Designing a nanobody against an ascorbate-specific PTS EIIA component

The starting design is a nanobody (VHH) that sits against a helical face of its target, the ascorbate-specific PTS system EIIA component from Fusobacteriales. All structures here are modeled, so every effect on binding is a prediction rather than a measurement.

Target sequence: MLEKILEGNIQIMDSVSDWKESIRITGKPLLEKNIITENYIKAMIESIEKIGFYVILRENLAMPHARPEDGTLGTGVSLLKLNEPVYYGDSKVQLIFVLATKDANSHLETLMQLMELFQDDESIEKLINSKDYDEILEIIKKY

Starting nanobody: QVQLQESGGGLVQPGGSLRLSCAASGTNVRNKNLGWYRQAPGKERELVASILGFDFTYYAESVEGRFTISRDNVKNTLYLQMNSLKPEDTAMYYCRDLRSGSWGQGTQVTVSS

The two are predicted to dock like this:
């Protein structure tokens, strides 16, 4: 269930200053839980600076991630939902999911559920328009 | 009605290469969660590689660096490129739609001198 992997890792904010800050904020719950290291956050930002905004999976949604060797200690997902978009290049983003995987084969079903959420236009629109934590939880419980 | 048809298996010498194909119908391969499994004689089917939505790929440790999963959205086909084949890779190989749980019929890969 997506609800379990996202438990305690969902943040709602009005805005952030830039895309780098959005990644740092989104990664913070995973860092505090020792699921990732500081180097993992650095690696995500450096990868985007080097390669570009490949992390945008669909309109309004980005999923920053790096390699396990860059600093995953476990598997986890965190979400930052912004009321006002931040720009990743020319793209508006209101949903930032930071993904960390240590061993994806043992978490395959959860990752599949995440990809199903990302492809569900109705659910994504509802997430963008959510006003509080309970609305977000209600949406992710469907997966 | 998802239908999956594997092909490309055969007999190959150790160190050789094969490319497996899985033609899909009743679904498309674009952004679907798909996988390759294998079953050696007397063993359970095991996941070899998966490709998830947005082309995230994952591999079993035993094949990492040697096998590559991919898809062609125009041909509606899933692929498994198998390089540096070893006798322990001998198995029946199946593609699977991971959401529906549908299996193909399988294609035999035999790695032998």
């Amino acid at each position: 269930m997506l609800e379990k992997i996202l438990e305690g890792n969902i943040q709602i904010m009005d805005s952030v200053s830039d895309w780098k800050e959005s990644i740092r904020i989104t990664g913070k719950p995973l860092l505090e839980k020792n699921i990732i290291t500081e180097n993992y956050i650095k690696a995500m930002i450096e990868s985007i600076e080097k390669i570009g905004f490949y992390v945008i999976l669909r309109e309004n949604l980005a999923m920053p991630h790096a390699r396990p060797e860059d600093g995953t200690l476990g598997t986890g997902v965190s979400l930052l939902k912004l009321n006002e978009p931040v720009y990743y290049g020319d793209s508006k983003v209101q949903l930032i999911f930071v993904l960390a995987t240590k061993d994806a084969n043992s978490h395959l079903e959860t990752l599949m559920q995440l990809m199903e959420l990302f492809q569900d236009d109705e659910s994504i629109e509802k997430l963008i328009n959510s006003k509080d934590y309970d609305e977000i939880l209600e949406i992710i419980k469907k997966y | 009605q998802v239908q999956l048809q594997e092909s490309g298996g055969g007999l190959v010498q150790p160190g050789g290469s094969l490319r497996l194909s899985c033609a899909a119908s009743g679904t498309n391969v674009r952004n679907k969660n798909l996988g390759w499994y294998r079953q050696a004689p007397g063993k359970e089917r095991e996941l070899v590689a998966s490709i998830l939505g947005f082309d995230f790929t994952y591999y079993a440790e035993s094949v990492e660096g040697r096998f590559t999963i991919s898809r062609d959205n125009v041909k509606n086909t899933l692929y498994l490129q198998m390089n540096s084949l070893k006798p322990e890779d001998t198995a029946m190989y199946y593609c699977r739609d991971l959401r529906s749980g549908s299996w193909g019929q399988g294609t035999q890969v035999t790695v032998s001198s």

Numbering runs sequentially along each chain, with no antibody scheme. The binder's CDR2 supplies most of the contact: L52 rests on target L108 and L111, F54 on L57, M115, F118 and Q119, F56 on L57, M63, H65 and M115, and Y58 on A104 and L111. In CDR1, N31 meets target Q119 and N33 meets M112. In CDR3, L98 also touches M112, and R99 forms a salt bridge with target E116. This design is the first baseline.

Q: What does F54→L do in CDR2?

A: Computed binding goes up, making this the baseline. Leucine keeps target F118 and Q119 but lets go of L57 and M115, while binder L52 gains M112 and F56 gains L111. The neighbors may settle better, though the contacts offer no clear explanation.

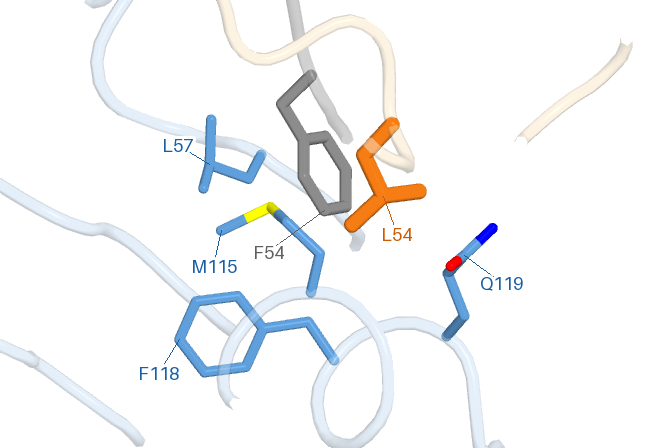
F54→L by target L57, M115, F118 and Q119, with the old side chain gray, the new one orange and target residues blue. These views use one predicted model apiece and draw its polar contacts as dashes; the text goes by what most predictions agree on, which may be fewer bonds.

Q: How does F56→P fare?

A: It is predicted to destabilize the complex greatly. Phenylalanine spans target L57, M63, H65, L111 and M115, whereas proline reaches only M115. Its short ring probably leaves this largely hydrophobic pocket unfilled, and the baseline stays.

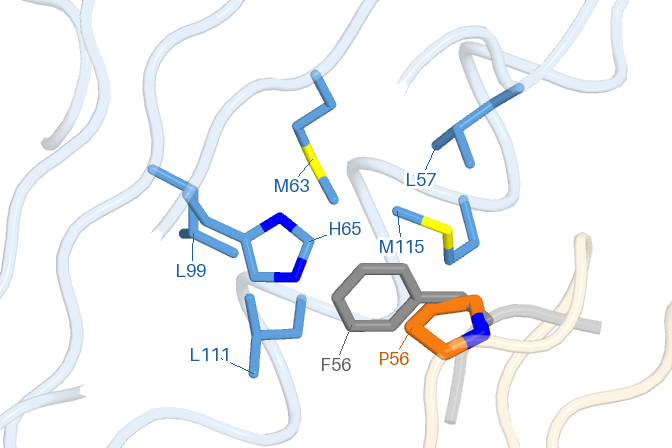
F56→P with target L57, M63, H65, L111 and M115.

Q: What about N33→P + Y58→M?

A: The calculation favors the pair, and both carry forward. Proline keeps the CDR1 contact with target M112, offering a nonpolar surface that should suit methionine. M58 gives up tyrosine's contact with target A104 and the hydrogen bond it makes to T101 in the baseline, and only grazes L111. Neither substitution can be credited alone.

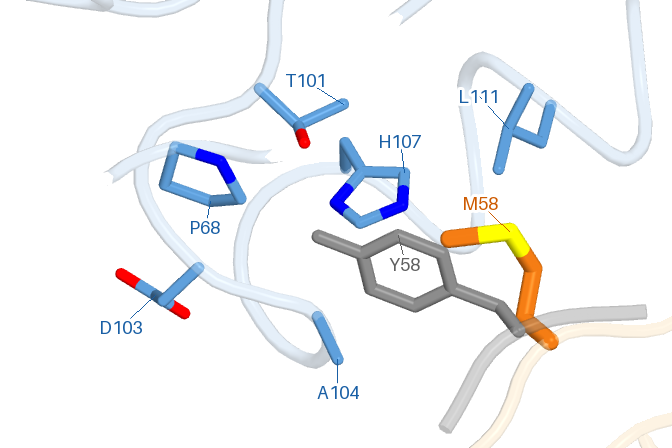
Y58→M near target T101, A104 and L111.

Q: What follows from L52→I + L54→I?

A: The variant scores far below the baseline and has no reliable placement on the target. The leucines it replaces cover target L111 and M115 from position 52, and L57, R58, F118 and Q119 from 54. Isoleucine is similarly hydrophobic but branches nearer the backbone, so shape may be the problem at either site.

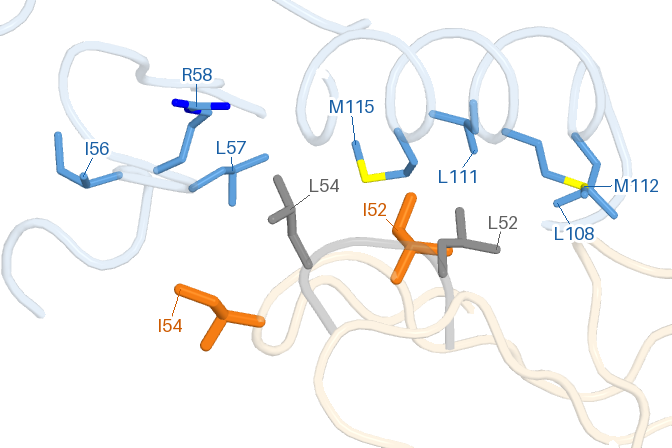
L52→I + L54→I with target L57, R58, L111 and M115.

Q: How does the calculation treat L52→Y + M58→I?

A: It strongly disfavors them, and the binder docks differently. Position 52 shifts from target L111 and M115 to M115 and Q119, while I58 lies against L111. Tyrosine may be too bulky for leucine's place on the helix.

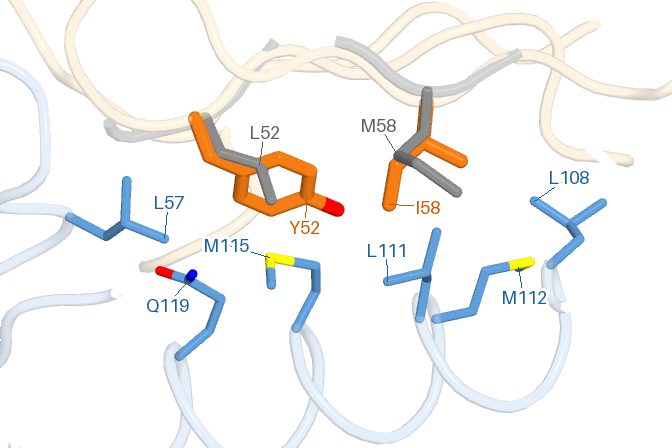
L52→Y + M58→I, baseline overlaid on variant, near target L111, M115 and Q119.

Q: What happens with N31→S + L52→A + F56→I?

A: Computed binding falls sharply, and no dependable pose emerges. N31 only brushes target Q119 in the baseline, but L52 and F56 together cover L57, M63, H65, L111 and M115. Shrinking both plausibly removes too much hydrophobic surface.

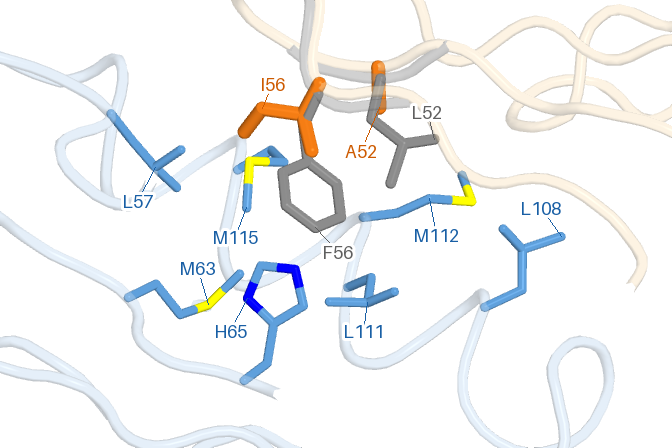
F56→I and L52→A, variant overlaid on baseline, with target M63, H65, L111 and M115.

Q: Where does P33→V + L52→Y + G53→P land?

A: It scores below the baseline. V33 adds target L108, Y52 trades M115 for L108, and P53 leans on M112 and M115. Meanwhile binder L54 loses L57 and L98 loses M112, so the new contacts may come at the expense of better ones.

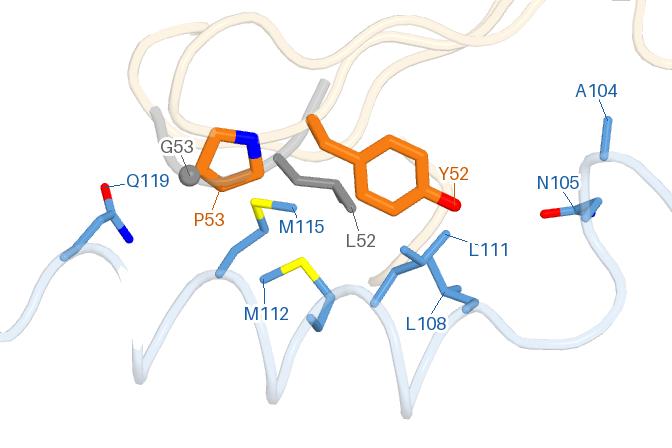
L52→Y and G53→P beside target L108, L111, M112 and M115.

Q: What is the effect of L54→Y?

A: It is predicted to stabilize the complex and joins the baseline. Tyrosine retains target L57, F118 and Q119, drops R58, and hydrogen-bonds to the backbone of F118. Binder F56 also moves off L57 and onto the strand residues L99 and T101. Both the polar bond and this repacking could contribute.

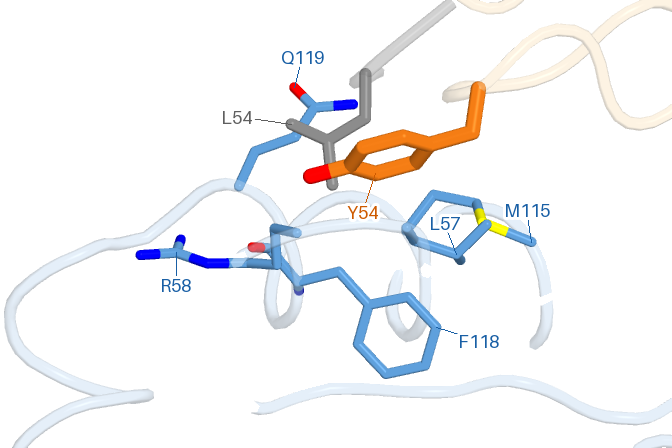
L54→Y with target L57, R58, F118 and Q119.

Q: How about N31→M + L52→F + G53→L?

A: This trial is heavily disfavored by the calculation. M31 finds no lasting partner, F52 spreads from target L111 to L108 and M115, and L53 presses on M115 and Q119. However, binder Y54 loses its hydrogen bond and Q119, and P33 leaves M112. The added bulk may push these neighbors away.

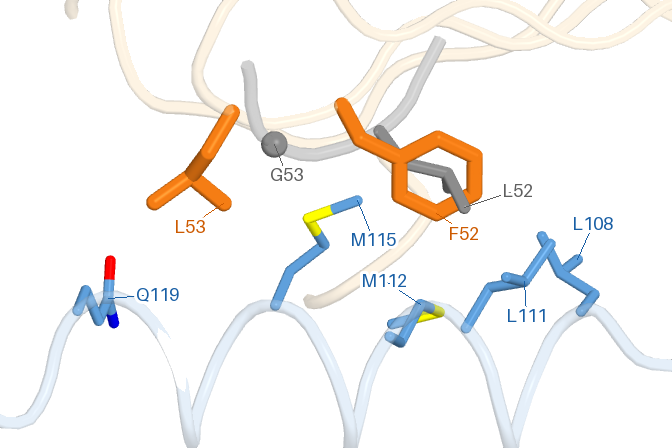
L52→F and G53→L against target L108, L111, M115 and Q119.

Q: What does G53→A bring?

A: Computed binding is about level, so the baseline keeps glycine. Where glycine skims target M115 and Q119, alanine rests on M115. A methyl group seems to fit without adding much.

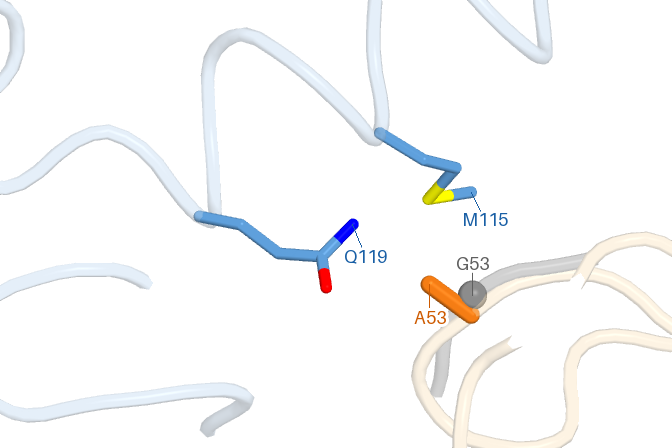
G53→A next to target M115 and Q119.

Q: What does R99→Y do in CDR3?

A: The prediction is a much less stable complex, in a different pose. Arginine forms salt bridges with target E109 and E116 and lies against M112, while tyrosine ends up on I56, L57 and R58. The positive charge probably helps orient the binder on this acidic stretch of helix.

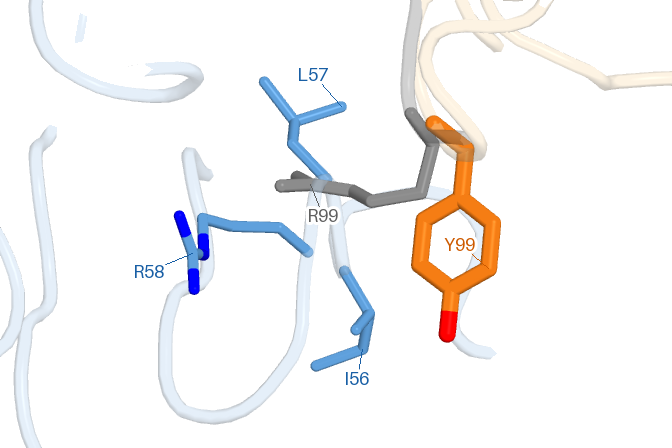
R99→Y, baseline overlaid on variant, with target I56, L57 and R58.

Q: What comes of N31→E + G53→R + F56→V?

A: The variant scores far lower, and its position on the target is uncertain. Charges replace residues that lightly touch the helix around target Q119. Valine is also probably too short to cover M63, H65, L99, T101 and M115 as phenylalanine does. The trial cannot separate these effects.

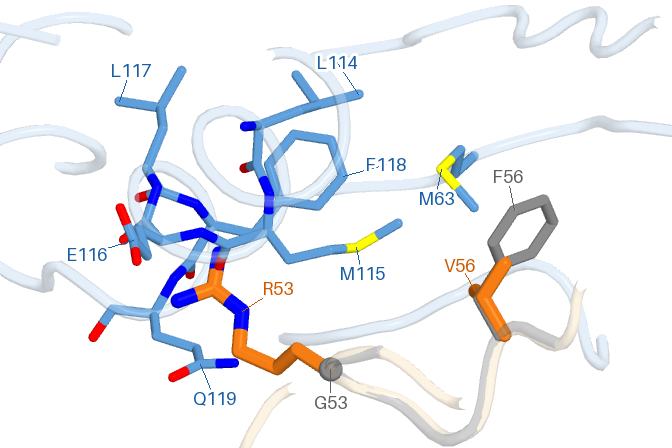
F56→V and G53→R, variant overlaid on baseline, near target M63, M115 and Q119.

Q: And V29→I + Y54→F + F56→Y?

A: Computed binding rises, and all three enter the baseline. Position 29 in CDR1 has no stable target contact before or after. F54 still meets target L57, F118 and Q119 but lacks the hydrogen bond. Y56 keeps phenylalanine's contacts and adds a hydrogen bond to target T101, a plausible but unisolated source of the gain.

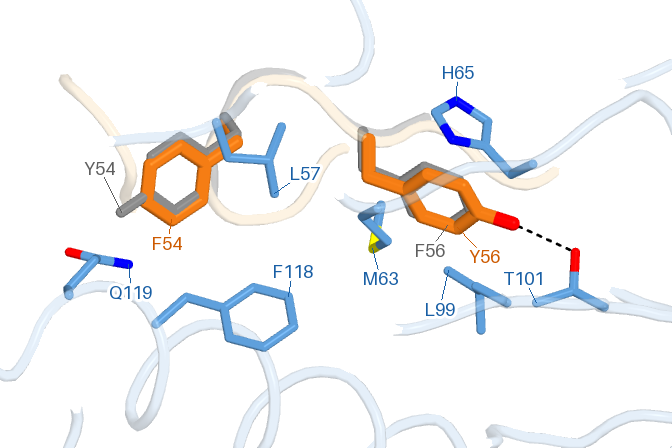
F56→Y and Y54→F with target L57, H65, T101, F118 and Q119.

Q: How does L52→V + Y56→I + L98→I compare?

A: The calculation puts it far below the baseline. V52 loses target L111, and I56 keeps only M63, giving up H65, L99, M115 and the bond to T101. I98 touches L108 and M112 just as leucine does, which points toward the CDR2 substitutions as the likelier cause.

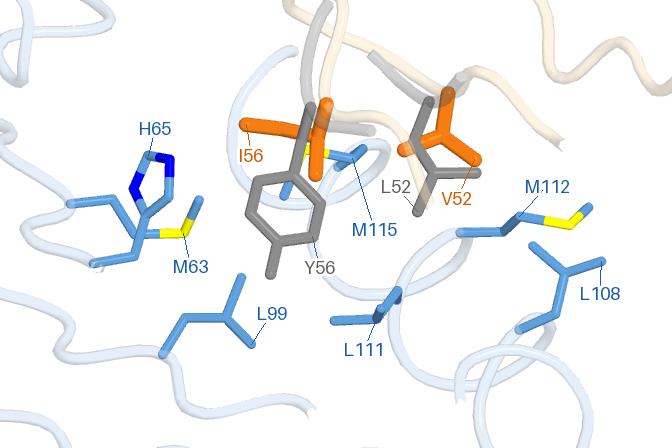
Y56→I and L52→V with target M63, H65, L99, L111 and M115.

Q: What does P33→V do by itself?

A: Computed binding drops steeply. Valine still touches target M112, but binder N31 loses Q119 and L98 loses L108 and M112. Proline's rigid backbone may hold CDR1 in a shape that supports these neighbors.

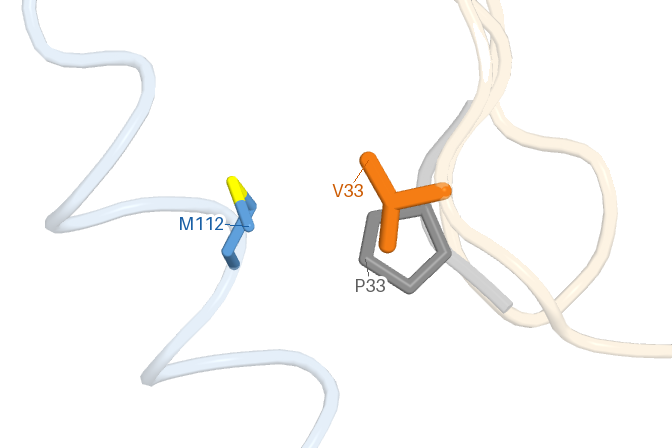
P33→V beside target M112.

Q: How does G53→A fare on the current baseline?

A: It scores about the same and is not adopted. Alanine makes firmer contact with target M115 than glycine does, and binder F54 gains M115 too, while N31 loses Q119. These small shifts may cancel.

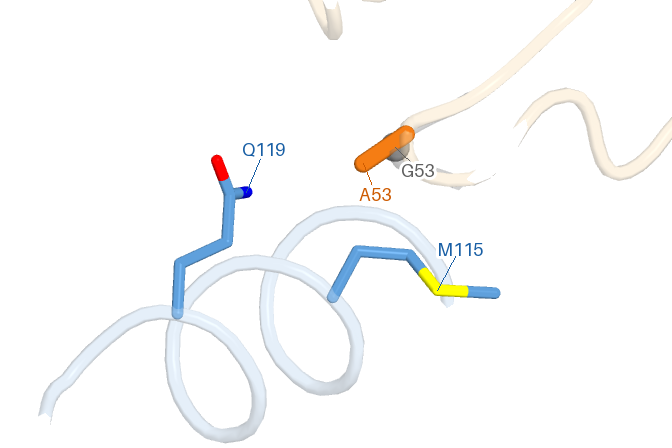
G53→A with target M115 and Q119.

The best design comes from trial 13. It differs from the start by V29→I + N33→P + F56→Y + Y58→M, with position 54 back at phenylalanine. It scores far above the starting design, and its interface is modeled with confidence.

Final nanobody: QVQLQESGGGLVQPGGSLRLSCAASGTNIRNKPLGWYRQAPGKERELVASILGFDYTMYAESVEGRFTISRDNVKNTLYLQMNSLKPEDTAMYYCRDLRSGSWGQGTQVTVSS

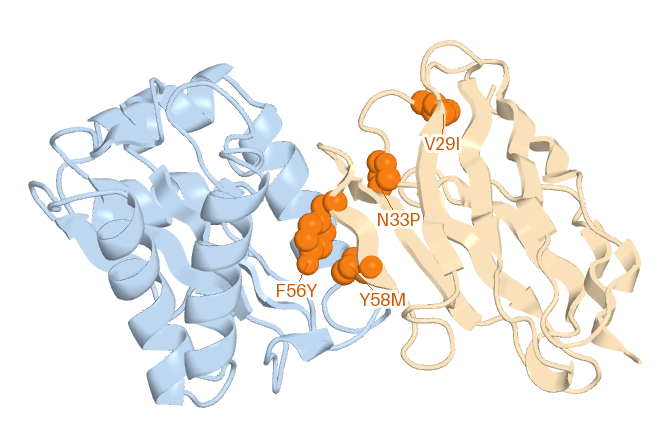
The whole final complex, with the target pale blue, the binder pale orange and side chains that differ from the start as orange spheres.

For this target, the predictions favor a hydrophobic CDR2 supported by a rigid CDR1 and a positive charge in CDR3. Binder position 56 prefers an aromatic ring against target M63, H65, L99 and M115, with tyrosine also bonding to T101. Position 54 accepts leucine, tyrosine or phenylalanine near target F118 and Q119. Leucine at 52 suits target L111 and M115: every replacement scores lower, though each comes with other substitutions. Around target M112, the calculation favors P33 and R99, the latter pairing with E109 and E116, while L98 and M58 supply further nonpolar contact in the final model.

The predictions argue against proline or short branched side chains at 56, valine at 33 and tyrosine at 99. Position 53 tolerates glycine or alanine, whereas larger residues there appear only in disfavored combinations. Added contacts alone are a poor guide, especially when neighboring residues lose theirs.